Client: The target is CO dehydrogenase/acetyl-CoA synthase complex subunit epsilon: MSEEVTKMNIPFDIGNISGPEMGRVATPEAIGRAIKTAKRPLLVVGSEILEDGLIDTAIAIGKKGVPIAATAHSMQGFVGAGYTDNVHLVGLHELANNIKSPDWMGFDGEGGYDLVAVLGGIYYSTSQFLIAIKNCAIDPIVRGVSIDRYYHIAARMTFDNISRKRTDEFKEMLGRVVQSI

The starting design is a 72-residue minibinder: QRDEERLEILQEMLKILKKQMKKKQKKLEKNDDDDDDDEEVEKIFRIMMSLIRIYDFVFRQYFKVRNDIERN

Here is the predicted structure of the unmutated complex.
Amino acid sequence: MSEEVTKMNIPFDIGNISGPEMGRVATPEAIGRAIKTAKRPLLVVGSEILEDGLIDTAIAIGKKGVPIAATAHSMQGFVGAGYTDNVHLVGLHELANNIKSPDWMGFDGEGGYDLVAVLGGIYYSTSQFLIAIKNCAIDPIVRGVSIDRYYHIAARMTFDNISRKRTDEFKEMLGRVVQSI
Amino acid sequence: QRDEERLEILQEMLKILKKQMKKKQKKLEKNDDDDDDDEEVEKIFRIMMSLIRIYDFVFRQYFKVRNDIERN
Repeated sequence: MSEEVTKMNIPFDIGNISGPEMGRVATPEAIGRAIKTAKRPLLVVGSEILEDGLIDTAIAIGKKGVPIAATAHSMQGFVGAGYTDNVHLVGLHELANNIKSPDWMGFDGEGGYDLVAVLGGIYYSTSQFLIAIKNCAIDPIVRGVSIDRYYHIAARMTFDNISRKRTDEFKEMLGRVVQSI
Repeated sequence: QRDEERLEILQEMLKILKKQMKKKQKKLEKNDDDDDDDEEVEKIFRIMMSLIRIYDFVFRQYFKVRNDIERN
């Protein structure tokens, strides 16, 4: 805990921070099946999709019929690959606000999404996004899941940490996700 | 009034936590490449996870207070 947080006049008792609300570590197949069975899944990608060939995974998921919400930096990769038809430019803050709104009509005018999967975001930004979904997108419930390499406590399903030294293992796991959609 | 003061405090806590998480993100990125000391990367990640848990809790309190204001 940072010194600044502990010194503030806190309007709640810090001892009431609930025990671990941990995202469940899940297999690639379990996450892929969750995406497959979702009524309206959405893939959310960030700038790190441009590294390690992750753009190919995002495109493969998109080709399975999953729309893609892409931040400005990640959109360059989709333009460069010639895959943009079901890729939608949006910032994470705006996207979170849209997803939590029951009035949002989605990217296709058919309504919101019941599952959002994250890949290739900057870790703290992705964490903030998943926290917003978990806590605010509750009527109806939107499930946040992660196929990023780092553990996300606010995702319902997540991988455990996969260091950058283990990128080949990470990419193999992503292939298994795609196979299960 | 008092609920508005609470909301402002919670909002400032979220800003501080965001800044701290950003600092730890930068350290993680520097140490995650070819660093032979995986122990340091693990320490950074544990701190990051603590900040994220606190952020999650403060975020929930922020929306609880905000919703109470909207209901009167």

Where do they meet?

Consultant: The binder's two helices cover target Y123, Y124 and the helical stretch from S127 to C136, and reach target loops carrying Y151, I153, R164 and K165. All structures and binding changes here are computed, not measured, and reflect how a model judges each variant's interface.

Client: As a first step, does E12N+R53Q reduce binding to the target?

Consultant: No, predicted binding holds. Binder position 12, in the first helix, has no steady contact either way. In the second helix, glutamine 53 rests against target I153 as arginine does, so that contact seems not to need a charge. We keep the starting design.

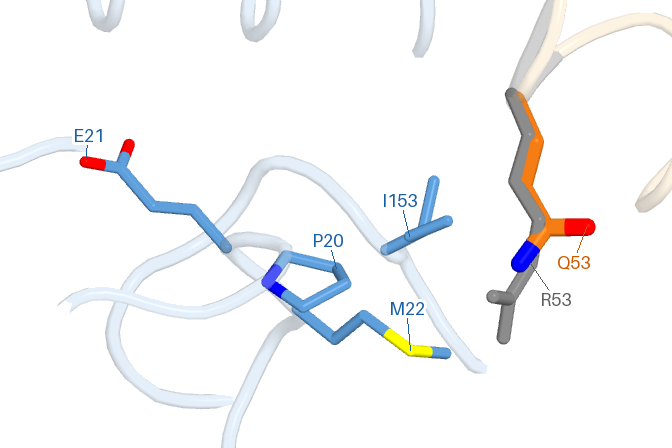
R53Q near target P20, E21, M22 and I153, with the old side chain gray, the new one orange and target residues blue. Throughout, dashed lines are the polar contacts of just the one model drawn; a bond that most other predictions lack is treated as absent in the text.

Client: Does V58Y weaken or strengthen the binder's grip?

Consultant: It greatly weakens the predicted grip, so it is dropped. Binder V58, in the second helix, has no steady target contact, and the variant cannot be placed reliably. Lost contacts don't explain this; perhaps the large ring doesn't fit in valine's space.

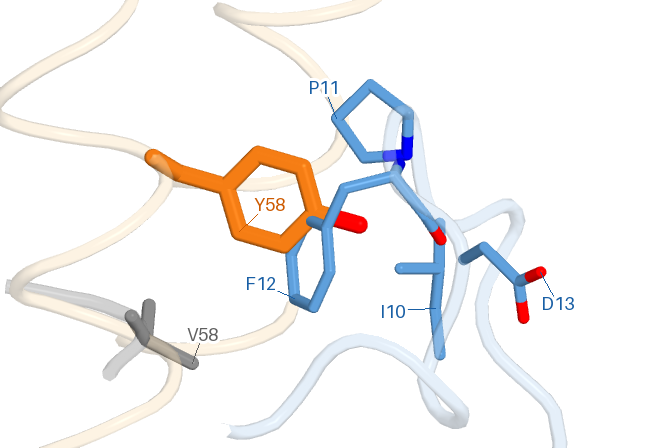
V58Y overlaid on the earlier pose, near target I10, P11, F12 and D13.

Client: How would Q20S+R53L+F57Y+R60T change engagement with the target?

Consultant: It sharply weakens modelled engagement, leaving no dependable pose. Beforehand, binder Q20 has no steady partner, while R53, F57 and R60 in the second helix touch target I153, I17 and N135, respectively. Changing three contacting side chains may be too disruptive, but no single swap can be blamed. None is kept.

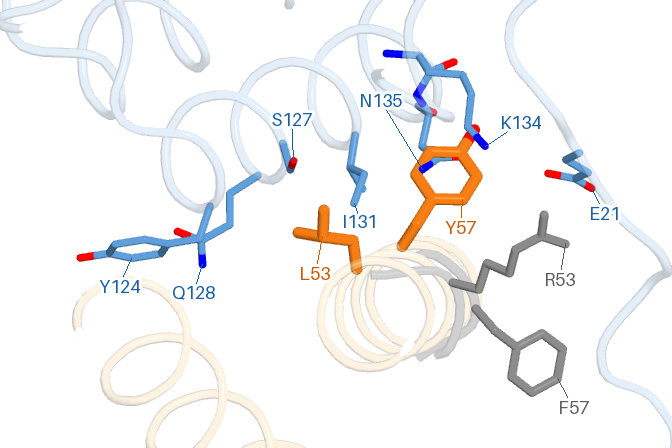
R53L and F57Y overlaid on the earlier pose, with target E21, I131, K134 and N135.

Client: Does Q61Y reduce the binder's affinity?

Consultant: Yes, predicted affinity falls steeply, and the starting design stays. Binder Q61, in the second helix, makes no lasting contact, and the variant's placement is uncertain. Added bulk may be the trouble, though the contacts offer no explanation.

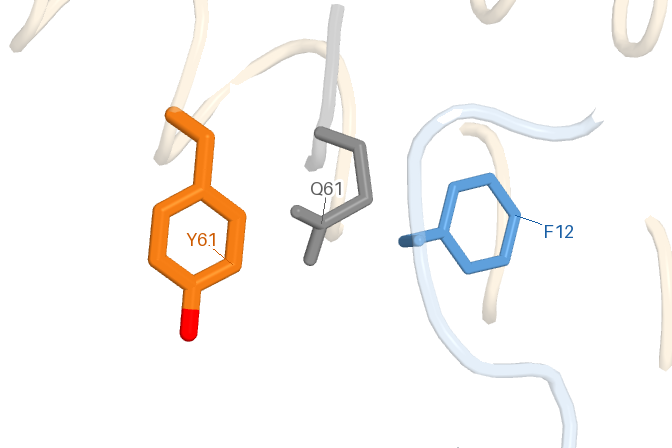
Q61Y overlaid on the earlier pose, near target F12.

Client: In which direction does Y55Q push binding?

Consultant: Far downward in the prediction, so tyrosine stays. From the second helix, binder Y55 lies against target Q128 and I131 and hydrogen-bonds to Q128. The variant has no trustworthy pose. Glutamine can also form hydrogen bonds, which suggests that the broad ring is what is missed.

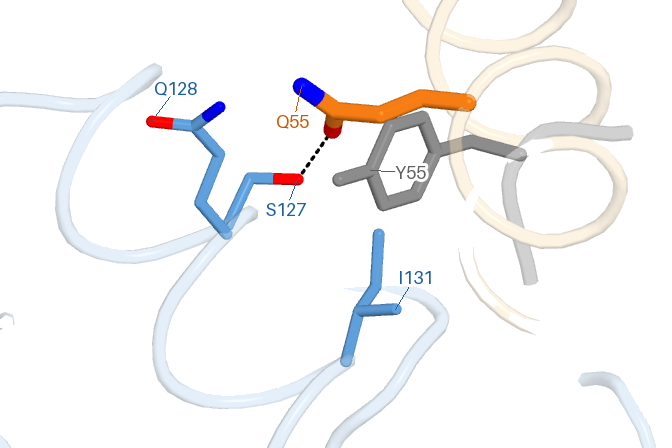
Y55Q beside target S127, Q128 and I131.

Client: Does E29D reduce binding?

Consultant: No, it increases predicted binding, giving the best design so far. Binder position 29, in the first helix, remains near the likewise negative target E48. The shorter aspartate may ease that repulsion, and a new contact between binder I54 and target I14 could also contribute.

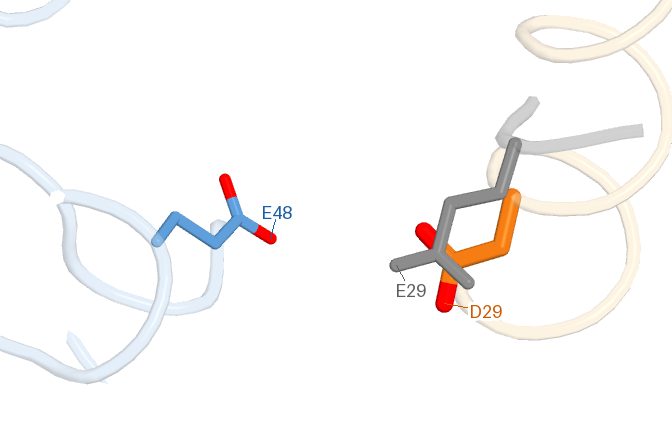
E29D beside target E48.

Client: Does adding K18T+D33K loosen or tighten the grip?

Consultant: It tightens the modelled grip, and both first-helix swaps carry forward. Binder K18 only grazes target Q128, whereas T18, with its short, hydroxyl-bearing side chain, hydrogen-bonds to it. Position 33 has no steady partner either way. Meanwhile, binder Y55 loses its hydrogen bond to target Q128, and binder I54 leaves target I14. Threonine is the likelier contributor, but this step doesn't isolate it.

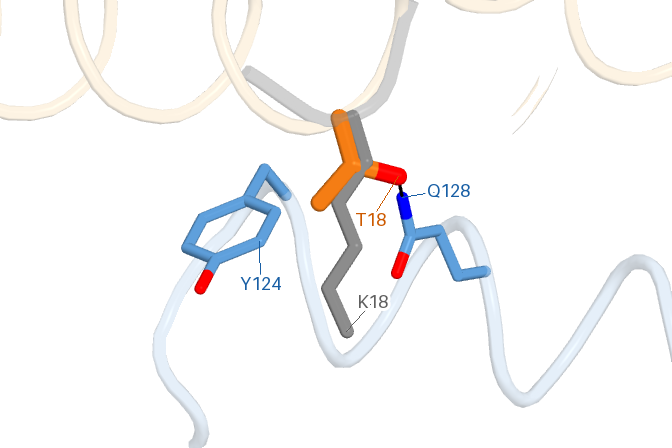
K18T beside target Y124 and Q128.

Client: What would Q25R do to engagement?

Consultant: It greatly weakens predicted engagement and is discarded. Binder Q25, in the first helix, nestles against target I122, Y123 and Y124 and hydrogen-bonds to the backbone of both tyrosines. Arginine gains a salt bridge to target E48 but loses those bonds. The pose shifts, and binder I52 moves from target Y123 to Y124. Apparently a charge pair cannot replace the amide's fit to the backbone.

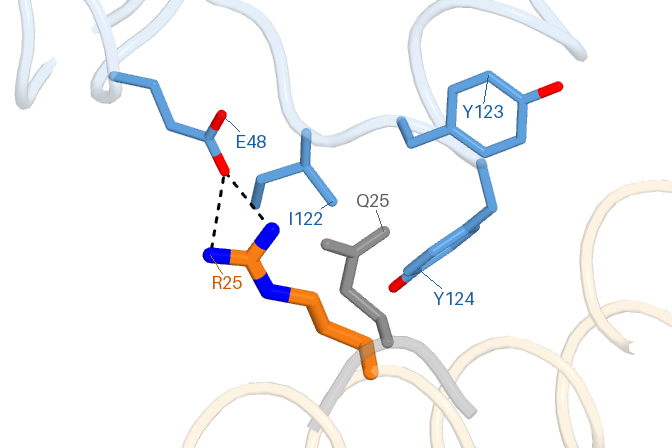
Q25R among target E48, I122, Y123 and Y124.

Client: Does Q25R+R53K+Y55H+F63H lower affinity?

Consultant: Yes, expected affinity drops far below the best design so far, and no reliable pose emerges. The original binder residues touch target I122 to Y124 (Q25), I153 (R53), Q128 and I131 (Y55), and C136 (F63). Q25R is damaging alone, and the smaller, more polar histidines may cost further packing. The set is rejected.

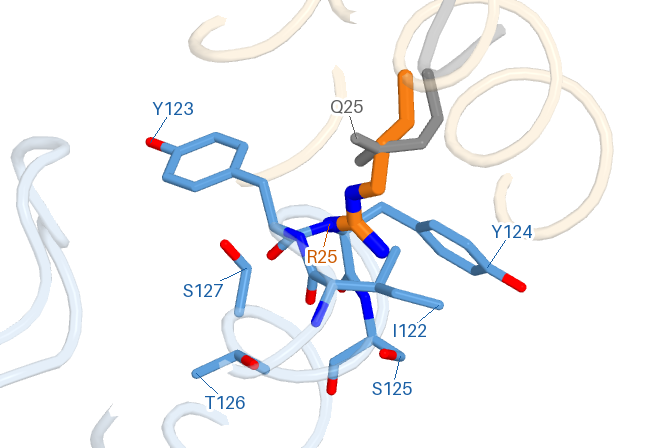
Q25R overlaid on the earlier pose, along target I122 to S127.

Client: Which way does R2M+I52V+F63V+N67Q move binding?

Consultant: Upward, by the prediction, so all four join the best design so far. Binder positions 2 and 67 make no steady contact before or after. In the second helix, V52 keeps target S127 but gives up Y123, and V63 only brushes target C136, which phenylalanine rests against. Binder D32 gains contact with target Y150. Smaller side chains may let the helices settle better, but no swap can be credited alone.

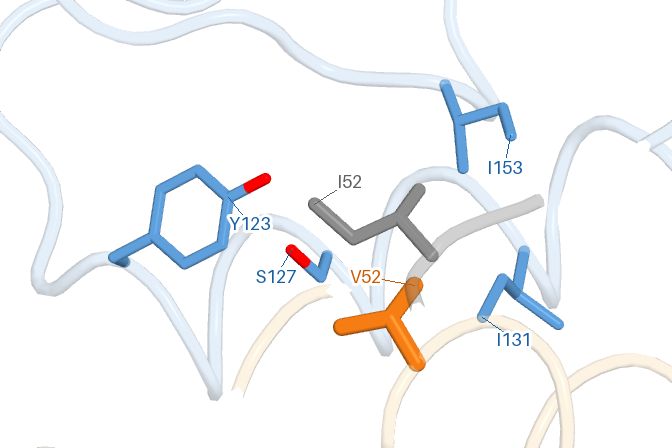
I52V among target Y123, S127, I131 and I153.

Client: Does M21L+D56E reduce binding?

Consultant: No, computed binding holds, and neither is adopted. In the binder's first helix, L21 keeps target Y124 but loses Q128. In the second, E56 preserves aspartate's contact with target I131, salt bridge to K134 and hydrogen bond to N135, and its extra length reaches P20. Other contacts come and go, so gains and losses may cancel.

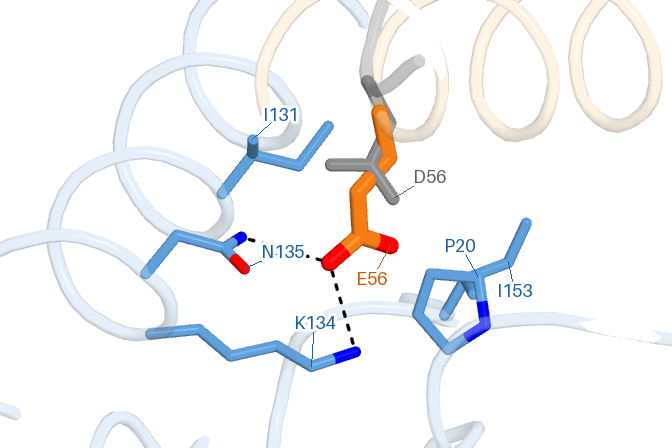
D56E among target P20, I131, K134, N135 and I153.

Client: Is the grip weaker or stronger with L28F?

Consultant: Neither, the predicted grip is essentially unchanged, so leucine stays. Binder L28, in the first helix, skims target Y123, while phenylalanine leans on target Y150. However, binder D32 stops packing against that tyrosine and binder M48 leaves target Y124, which looks like an even trade.

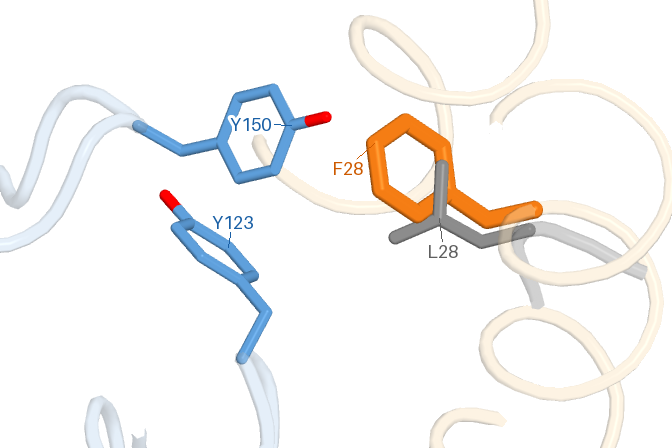
L28F beside target Y123 and Y150.

Client: How would Q25I+F45L affect engagement?

Consultant: It weakens modelled engagement severely, and both are dropped. Isoleucine 25 touches only target Y123, and its side chain cannot hydrogen-bond to the backbone. Binder F45, in the second helix, contacts target Y123, Y151 and N161; leucine keeps N161 and exchanges those tyrosines for Y150. Losing either the amide or the ring could be responsible.

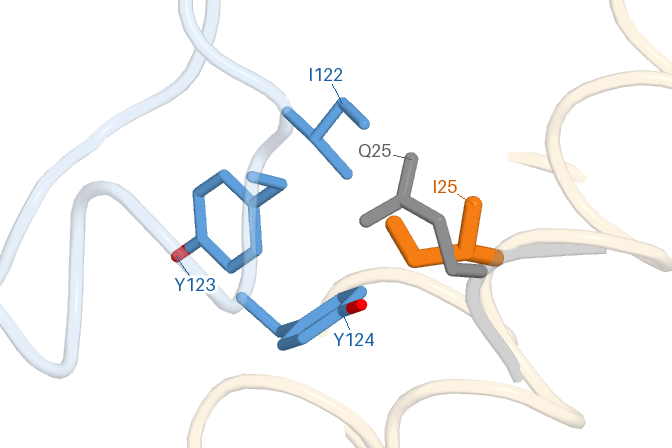
Q25I near target I122, Y123 and Y124, with the old binder overlaid on the new pose.

Client: Does D32E+D38P+E42S+R46N reduce affinity?

Consultant: No, predicted affinity stays about level, and the set is not carried forward. Binder E32 still hydrogen-bonds to target Y150 and touches R164, but loses the salt bridge there. P38 loses aspartate's bridge to target K165, and positions 42 and 46 give up faint contacts with target N161 and M1. These bridges seem dispensable, perhaps because water competes for the charges.

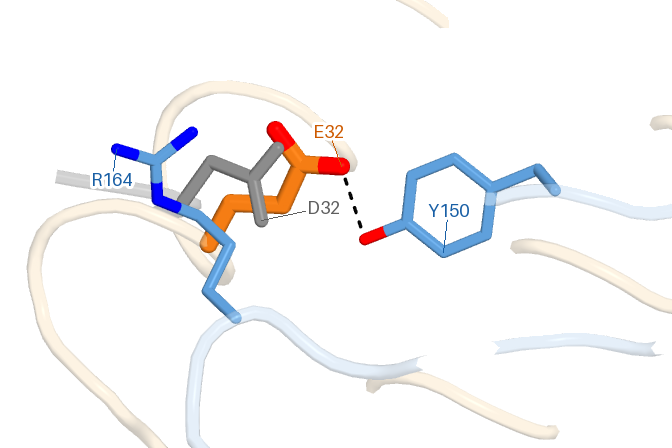
D32E beside target Y150 and R164.

Client: In which direction does Q25M+V41T+E42I+F59Y push binding?

Consultant: Downward in the prediction, so none is kept. Binder M25 touches target I122 and Y124 but lacks the backbone hydrogen bonds. In the second helix, Y59 gains a hydrogen bond to target K100 and loses C136, while positions 41 and 42 lose marginal contacts. The pose shifts, with binder D36 replacing D32 at target Y150. The missing amide is again a plausible cause, though not isolated here.

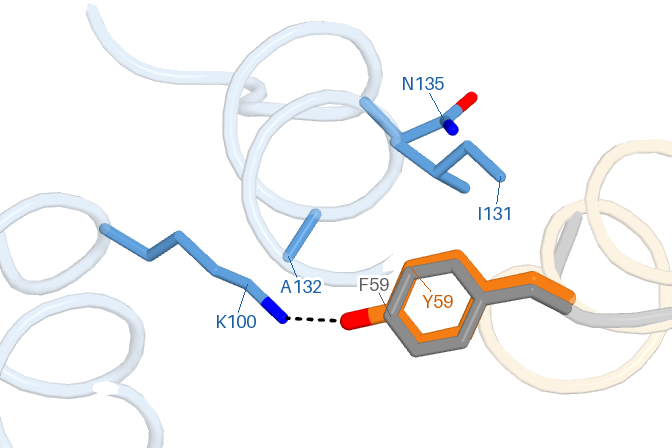
F59Y near target K100, I131, A132 and N135, with the old binder overlaid on the new pose.

Client: Does D38E+E42L reduce binding?

Consultant: No, modelled binding holds, and the best design so far stands. In the second helix, E38 trades the salt bridge with target K165 for a hydrogen bond to S163, and L42 loses a glancing contact with target N161. Both binder positions again appear tolerant.

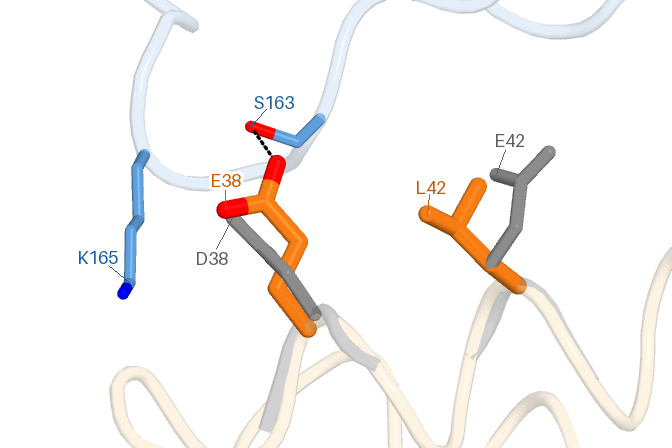
D38E+E42L near target S163 and K165, with the old binder overlaid on the new pose.

Client: Which design comes out best overall?

Consultant: The one carrying R2M+K18T+E29D+D33K+I52V+F63V+N67Q, predicted to bind far better than the start: QMDEERLEILQEMLKILTKQMKKKQKKLDKNDKDDDDDEEVEKIFRIMMSLVRIYDFVFRQYVKVRQDIERN

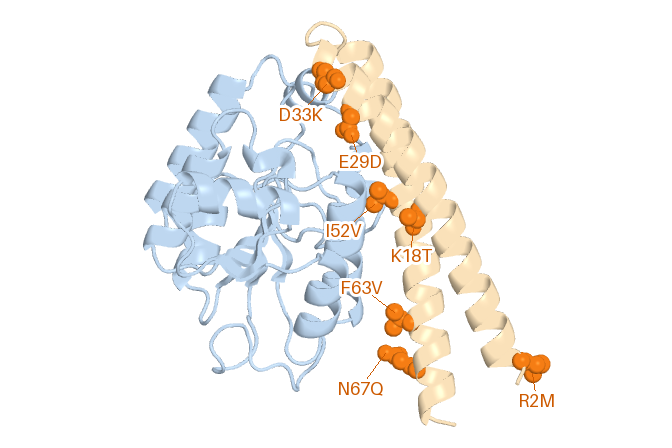
The final complex, with the target pale blue, the binder pale orange and side chains that differ from the start as orange spheres.

Client: What does this target want from a binder?

Consultant: The predictions favor glutamine at binder position 25, bonded to the backbone of target Y123 and Y124, and tyrosine at 55, lying against target Q128 and I131. Around them, binder M21, F45, M48, M49 and F59 supply hydrophobic packing, though none is tested alone. An acid at 56 pairs with target K134, and either length seems acceptable.

They also favor the shorter acid at 29, near target E48, and, as parts of combined swaps, threonine at 18 and valines at 52 and 63. The salt bridges to target R164 and K165 look optional. Avoid replacing binder Q25, removing the ring at 55, or putting tyrosine at 58 or 61: a position without a steady target contact is not necessarily free to change.